Scientist: Which surface does the binder cover? The target is a DUF4178 domain-containing protein from Capnocytophaga.

Target: MATIEQIKDYKICNIIEVTLGGILLEFHLNLKHLDSEKSISISASEEGETLLFSIGNYWKDKNNIKYEAYTIQRIDSDSSLSKLIGDKITNIEFGIGKTLYTEEQVIYYIMLQTNDSKCLFFNNGDECAYSLDKINKILADDIYGYKWEEIPPYLI

Starting minibinder: SLKQEVIDYAKGVMLDLRFTRHLLVAYRKRLKQDKGLDSKEKAEMIAKAQARIHEIKAIYRELKKFVKKLEAQ

Predicted structure:
Amino acid sequence: MATIEQIKDYKICNIIEVTLGGILLEFHLNLKHLDSEKSISISASEEGETLLFSIGNYWKDKNNIKYEAYTIQRIDSDSSLSKLIGDKITNIEFGIGKTLYTEEQVIYYIMLQTNDSKCLFFNNGDECAYSLDKINKILADDIYGYKWEEIPPYLI
Amino acid sequence: SLKQEVIDYAKGVMLDLRFTRHLLVAYRKRLKQDKGLDSKEKAEMIAKAQARIHEIKAIYRELKKFVKKLEAQ
């Protein structure tokens, strides 16, 4: 809980995408602390409809070997997300929702800002995706409900 | 041991469920992009896919609870 409330002390080192037939299914942000060896990963969860934090490790998926139909790739300079890599995170907010079926509090959205970029990352029960240029439309289209918090109400 | 074999089997089932959910999510995304389907028919197909995704997520969560309980023993 307390250890990641200072996510602004981190930078995004790489982003991994998991696709199936060209459709984005998962993404994973690997963050490293600016001044230490601490690391965090932020993932579209295996349960679907939430973003999850893992403290202490970059994301790895050793169990995907069974399903070679997936493509797992680190984003490169051709990705719109490449401008986020290496920049200090200057602001982060969490769009906290509640699942329709289990009524659990979840993180549907993360609004992440660097000096020159703003990106919405989401896993909101309807879509696992991100956007730099259609943020307002995506949030206006939300049908599940959410509210912004600067610190998530619970952490892994 | 038999306990570890049950845990490993359950984790394998969880991976299968995740893959099935991912297939359904991909199918649903393709449906949303389809311009040729009748809008009422498309909405029905999307709703069925969403319901199935929900069922798989519920089963996955229960299986995860089972594995965690067994690992704690």
């Amino acid at each position: 809980m307390a250890t990641i409330e200072q996510i602004k002390d981190y930078k995004i080192c790489n982003i991994i995408e998991v696709t199936l037939g060209g459709i984005l299914l998962e993404f994973h942000l690997n963050l490293k602390h600016l001044d230490s060896e601490k690391s965090i990963s932020i993932s579209a969860s295996e349960e679907g409809e939430t973003l999850l934090f893992s403290i202490g490790n970059y994301w790895k998926d050793k169990n995907n070997i069974k399903y070679e139909a997936y493509t797992i790739q680190r984003i490169d300079s051709d990705s719109s997300l490449s401008k986020l890599i290496g920049d200090k995170i200057t602001n982060i907010e969490f769009g906290i929702g509640k699942t329709l079926y289990t009524e659990e509090q979840v993180i549907y959205y993360i609004m992440l800002q660097t000096n020159d970029s703003k990106c919405l990352f989401f896993n909101n029960g309807d879509e696992c995706a991100y956007s730099l240029d259609k943020i307002n439309k995506i949030l206006a289209d939300d049908i599940y409900g959410y509210k912004w918090e600067e610190i998530p109400p619970y952490l892994i | 041991s038999l306990k570890q074999e049950v845990i490993d089997y359950a984790k394998g089932v969880m991976l299968d469920l995740r893959f099935t959910r991912h297939l359904l999510v991909a199918y649903r995304k393709r449906l949303k992009q389809d311009k040729g389907l009748d809008s009422k028919e498309k909405a029905e197909m999307i709703a069925k896919a969403q319901a199935r995704i929900h069922e798989i997520k519920a089963i996955y969560r229960e299986l995860k609870k089972f594995v965690k309980k067994l690992e704690a023993q």

Colleague: A patch of strands and loops. The target offers nonpolar Leu20, Ile23 and Leu25, aromatic Tyr67 and Tyr70, and acidic loops bearing Glu46, Glu47, Asp126 and Glu127. The binder's first helix makes most contacts, helped by its second. All structures and outcomes here are predictions, not measurements. Each mutant is compared with the template, the best binder so far.

Scientist: What do L15V, R18D, A26L and R28L do in the first helix?

Colleague: Predicted affinity falls sharply. In the template, Leu15, Arg18 and Ala26 rest against target Asn63, Glu46 and Ile23, respectively, and Arg28 hydrogen-bonds to the target's Asp126 backbone. The mutant has no reliable placement. Losing positive charge beside acidic loops may hurt, but no swap is isolated.

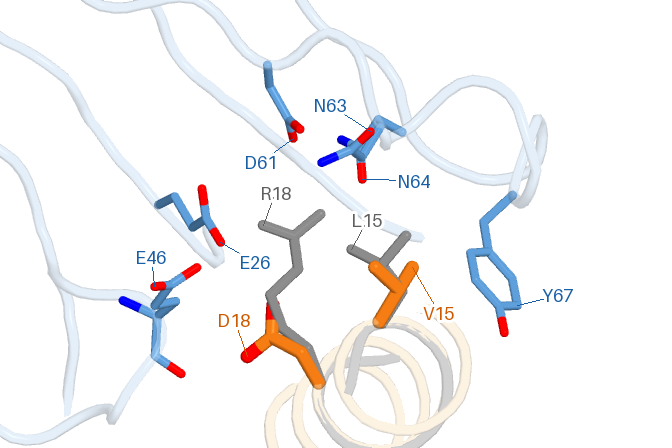
R18D and L15V overlaid on the earlier pose near target Glu26, Glu46 and Asn63, with old side chains gray, new ones orange and target residues blue. Dashes in these pictures mark polar contacts in a single prediction; the text follows the consensus of the predictions, so the two can differ.

Scientist: And H22R, in the same helix?

Colleague: It is strongly disfavored by the calculation. Binder His22 sits against target Leu25 and Tyr70, hydrogen-bonding to the tyrosine. Arginine leaves the pose uncertain, perhaps because it is too long for a site suited to a compact ring.

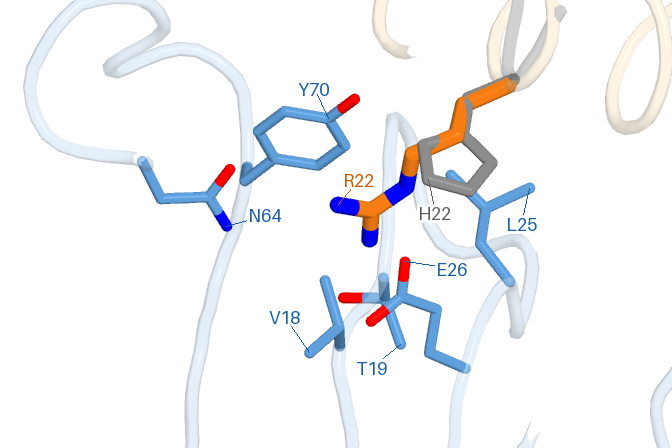
H22R overlaid on the earlier pose near target Leu25, Glu26 and Tyr70.

Scientist: What about its neighbor, with R21E?

Colleague: That is predicted to weaken binding. Binder Arg21 donates a hydrogen bond to the target's Glu46 backbone. Glutamate cannot, and its charge probably repels the acidic loop, though the mutant's contacts are unresolved.

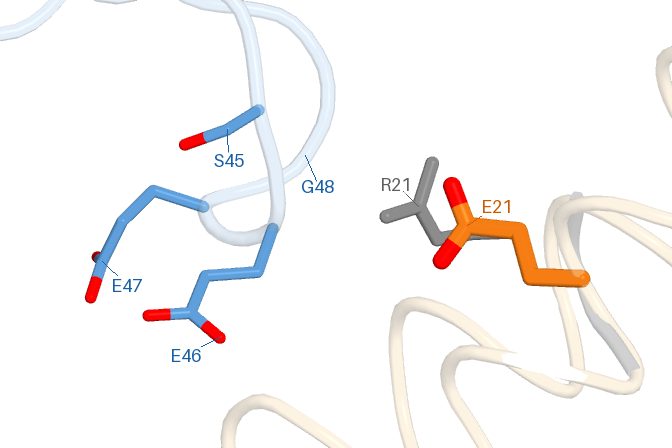
R21E near target Glu46 and Glu47.

Scientist: How does H22F fare?

Colleague: Predicted affinity falls steeply, with no trustworthy pose. Phenylalanine keeps a ring but cannot hydrogen-bond to target Tyr70, suggesting that histidine's polarity matters alongside its shape.

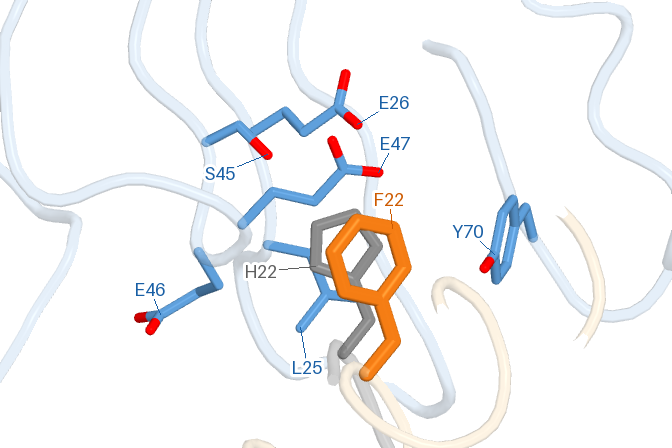
H22F near target Leu25, Glu26 and Tyr70.

Scientist: And K29R, further along the helix?

Colleague: It is computed to be favorable and becomes the template. Like lysine, the arginine lies against target Ile23 and hydrogen-bonds to the Leu24 backbone, while binder Arg18 loses its contact with target Glu46. These contacts don't explain the gain.

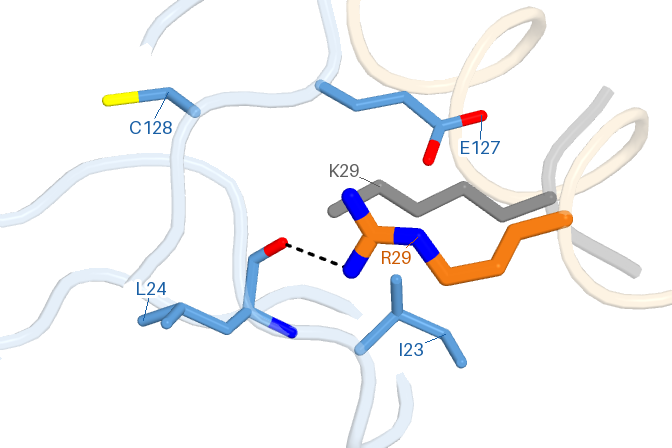
K29R near target Ile23, Leu24 and Glu127.

Scientist: What happens with R28H, K32H, I53T and R61H, across both helices?

Colleague: They are predicted to weaken binding greatly. Binder Arg28 and Lys32 form salt bridges with target Glu127, and Arg28 also bonds to the Gly125 backbone. Ile53 grazes target Asp126, and Arg61 meets target Thr102. The mutant cannot be placed reliably; shorter, mostly neutral histidines may be poor substitutes beside these acids.

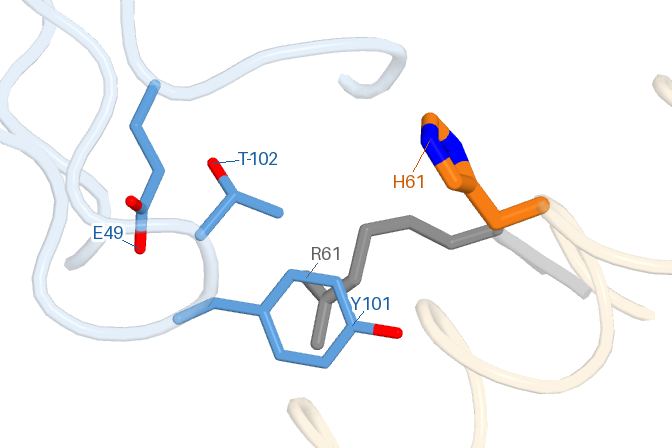
R61H near target Glu49, Tyr101 and Thr102.

Scientist: Take R18K, E41V, R52K and Y60W.

Colleague: Predicted affinity rises, and all four enter the template. Binder Lys18 keeps the salt bridge that Arg18 by now makes with target Glu26. In the second helix, Trp60 lies against target Glu46 and Glu47 without tyrosine's hydrogen bond, and positions 41 and 52 make no lasting contact. Binder Arg21 gains contact with Glu47, while His22 loses a bond to Glu26 and Lys64 its bridge to Glu47. No single swap can take the credit.

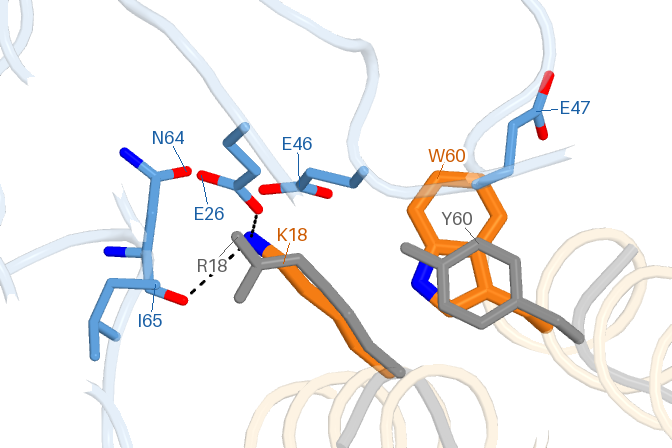
R18K and Y60W near target Glu26, Glu46 and Glu47.

Scientist: What of L15I, D16T, F19Q and R61F?

Colleague: The set is computed to be highly unfavorable. Binder Phe19 nestles among target Leu20, Tyr67, Ala69 and Tyr70, whereas glutamine only brushes Tyr70. Thr16 loses aspartate's links to target Lys66 and Tyr67, and Ile15 trades target Asn64 and Lys66 for Asn63. Phe61 gains contact with target Glu47, Tyr101 and Thr102, apparently too little to compensate.

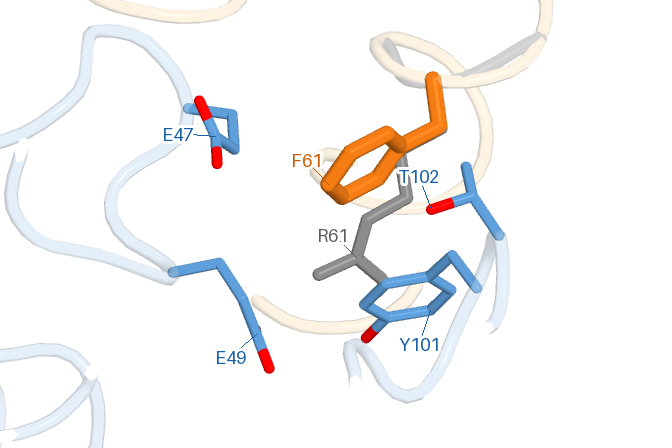
R61F near target Glu47, Tyr101 and Thr102, with the old binder overlaid on the new pose.

Scientist: And L15R, R21M, W60Y and R61K?

Colleague: The calculation disfavors them. Arg15 puts positive charge beside target Lys66, where leucine sat snugly. Met21 gives up arginine's bonds to the target's Glu46 backbone and Asp126. Tyr60 regains its hydrogen bond to target Glu46, and Lys61 pairs with target Glu49, but the repulsion and lost contacts may outweigh these.

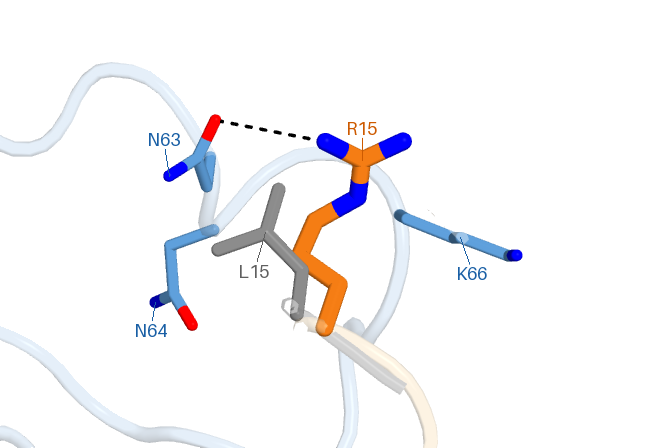
L15R near target Asn63, Asn64 and Lys66.

Scientist: How about V25K, in the first helix?

Colleague: Predicted affinity falls a long way. Binder Val25 fits against target Leu25, Asp126 and Glu127. Despite those acids, lysine yields no dependable pose, so the spot probably needs a compact nonpolar group.

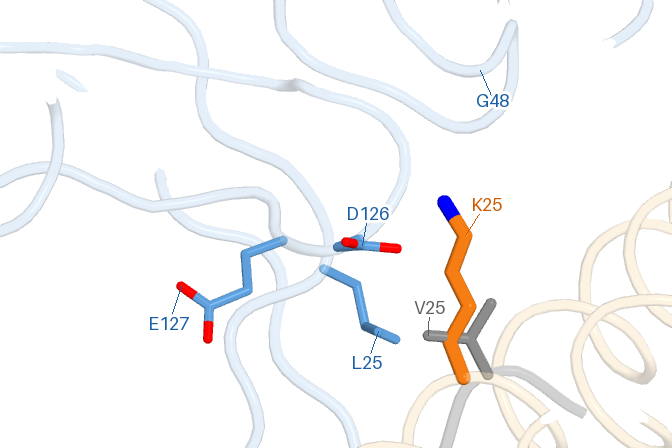
V25K near target Leu25, Asp126 and Glu127.

Scientist: And R28S, a turn further on?

Colleague: It is predicted to weaken binding substantially. Arginine hydrogen-bonds to the target's Gly125 backbone, while serine makes no stable contact. Binder Arg21 also loses target Glu47 and Asp126, so the long side chain may steady its neighborhood.

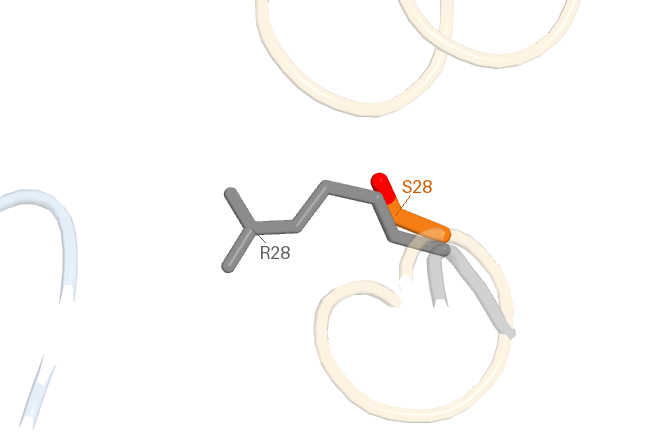
R28S, with the old binder overlaid on the new pose and no target residue close enough to draw.

Scientist: What does K18N do?

Colleague: It is computed to be unfavorable. Asparagine exchanges the salt bridge with target Glu26 for a hydrogen bond to the Glu46 backbone, and binder Leu15 loses target Lys66. Positive charge seems the better match here.

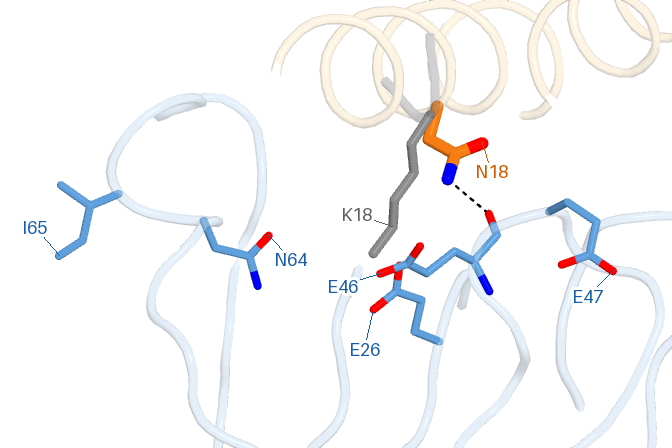
K18N near target Glu26, Glu46 and Glu47.

Scientist: Consider F19L, H22R, R29A and H54K.

Colleague: Predicted affinity falls heavily. The swaps replace binder rings that meet target Tyr67, Tyr70 and Tyr101, and remove Arg29, which touches target Ile23 and pairs with Glu127. No convincing pose emerges. H22R could be enough, given its earlier result, so the others remain hard to judge.

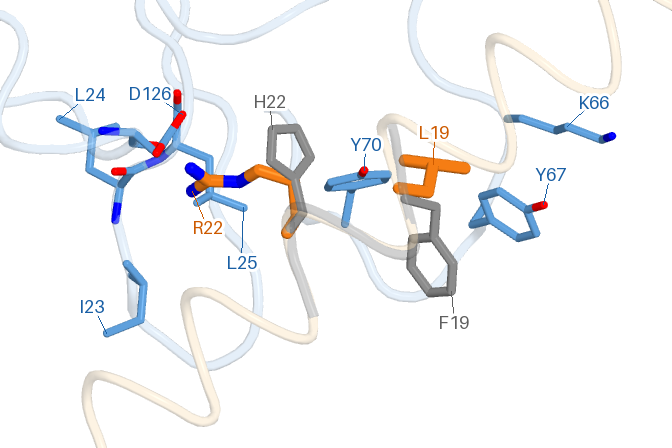
H22R and F19L overlaid on the earlier pose near target Leu25, Tyr67 and Tyr70.

Scientist: What about L15I, V25A, I53S and R61Y?

Colleague: They are strongly disfavored by the calculation. Ile15 only skims target Asn64, Ala25 loses target Leu25 and Glu127, and Ser53, like isoleucine, hardly reaches target Asp126. The binder shifts, bringing its Tyr61, His54 and Ala58 against target Tyr101, while its Arg28 lets go of target Gly125. Gains on the second helix apparently cannot offset a looser first helix.

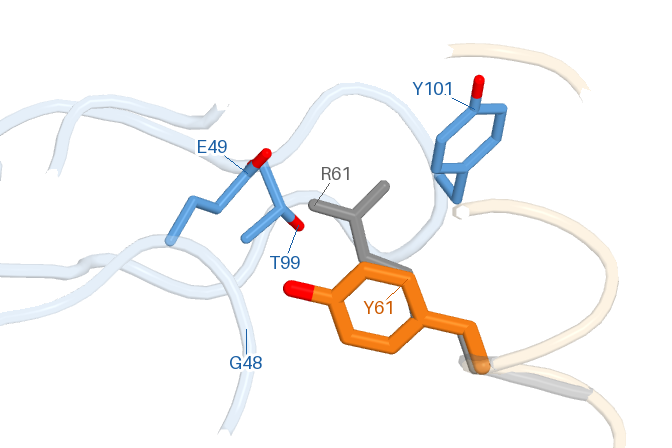
R61Y near target Glu49 and Tyr101, with the old binder overlaid on the new pose.

Scientist: And T20I, R21I, R29K and I56V?

Colleague: These are predicted to strengthen binding, and they join the template. Ile21 keeps contact with target Glu47 but drops arginine's polar bonds. The restored Lys29 stays on target Ile23, bonds to the Leu24 backbone and pairs with Glu46, where arginine paired with Glu127. Positions 20 and 56 have no persistent target contact. Binder His22 gains hydrogen bonds to target Ser45 and Glu47, which may help, though the swaps' contributions cannot be separated.

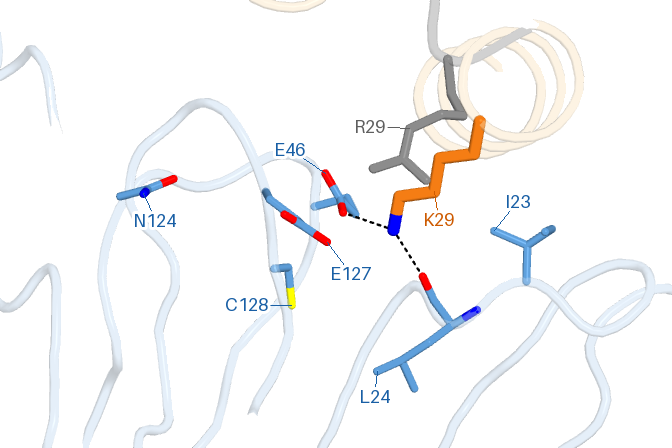
R29K near target Ile23, Leu24, Glu46 and Glu127.

Scientist: What comes of D16R, K18R, H22R and L23R?

Colleague: A large fall in predicted affinity, with the pose undetermined. Arg16 would face target Lys66 with a like charge, and Arg23 would replace a nonpolar contact with target Leu20. His22's hydrogen bonds go too. K18R merely restores a residue that earlier paired with target Glu26, making it the least suspect.

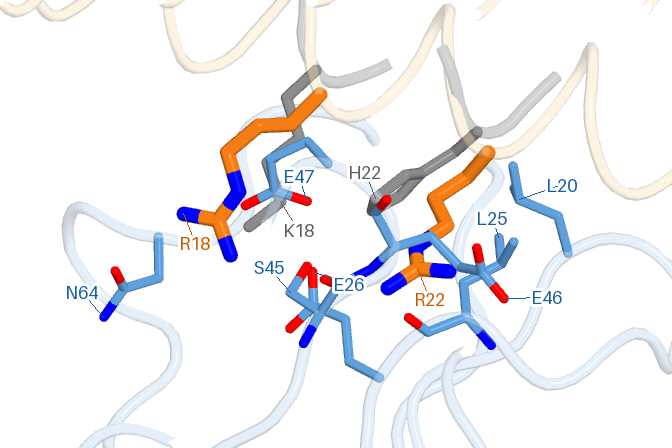
H22R and K18R overlaid on the earlier pose near target Leu25, Glu26 and Glu47.

Scientist: And D16T alone?

Colleague: It is predicted to weaken binding. Aspartate forms a salt bridge with target Lys66 and a hydrogen bond to Tyr67. Neutral threonine only grazes Tyr67, which likely explains the loss.

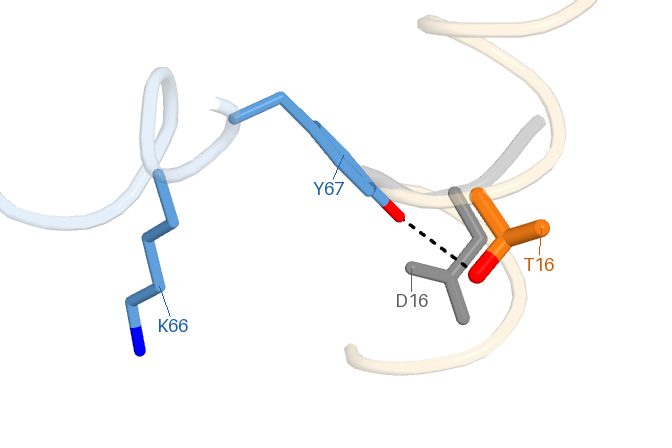
D16T near target Lys66 and Tyr67.

Scientist: What about D16N, F19A, H22T and L23S?

Colleague: Together they are computed to be very unfavorable. They remove the charge facing target Lys66 and shrink the side chains covering target Leu20, Leu25 and Tyr70. Plausibly too little interface remains, as the mutant finds no clear placement.

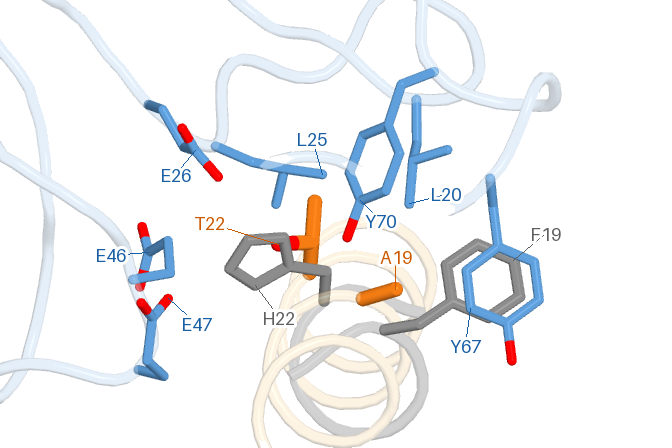
H22T and F19A overlaid on the earlier pose near target Leu20, Leu25, Tyr67 and Tyr70.

Scientist: Which design is best overall?

Colleague: The one carrying R18K, T20I, R21I, E41V, R52K, I56V and Y60W, with position 29 back to lysine. Its predicted affinity is far above the start's, and its interface is modelled with confidence.

Final binder: SLKQEVIDYAKGVMLDLKFIIHLLVAYRKRLKQDKGLDSKVKAEMIAKAQAKIHEVKAIWRELKKFVKKLEAQ

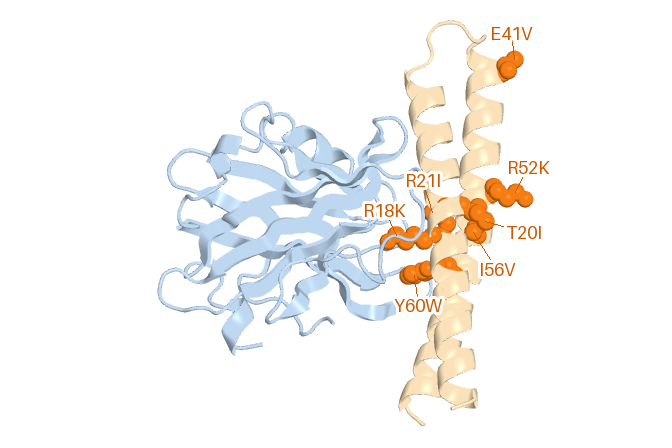
The final complex, with the target pale blue, the binder pale orange and side chains that differ from the start as orange spheres.

Scientist: So what does this target want from a binder?

Colleague: The predictions favor a first helix with His22 at its center, hydrogen-bonding to target Ser45, Glu47 and Tyr70, and compact Val25 against target Leu25. Binder Phe19, Leu23 and Ala26 cover the target's nonpolar patch, and Leu15 rests by its Lys66, though these were changed only in groups.

Around that core they favor matched polar partners: an acid at binder position 16 for target Lys66, a base at 18 for target Glu26, and long, basic side chains at 28 and 29 reaching the target's backbone. On the second helix, His54 meets target Tyr101 and Trp60 meets target Glu47.

They disfavor replacing His22, shortening Arg28, and placing an acid at 21 or lysine at 25. Positive charge near target Lys66 also looks unhelpful, as does gaining contact with target Tyr101 at the first helix's expense.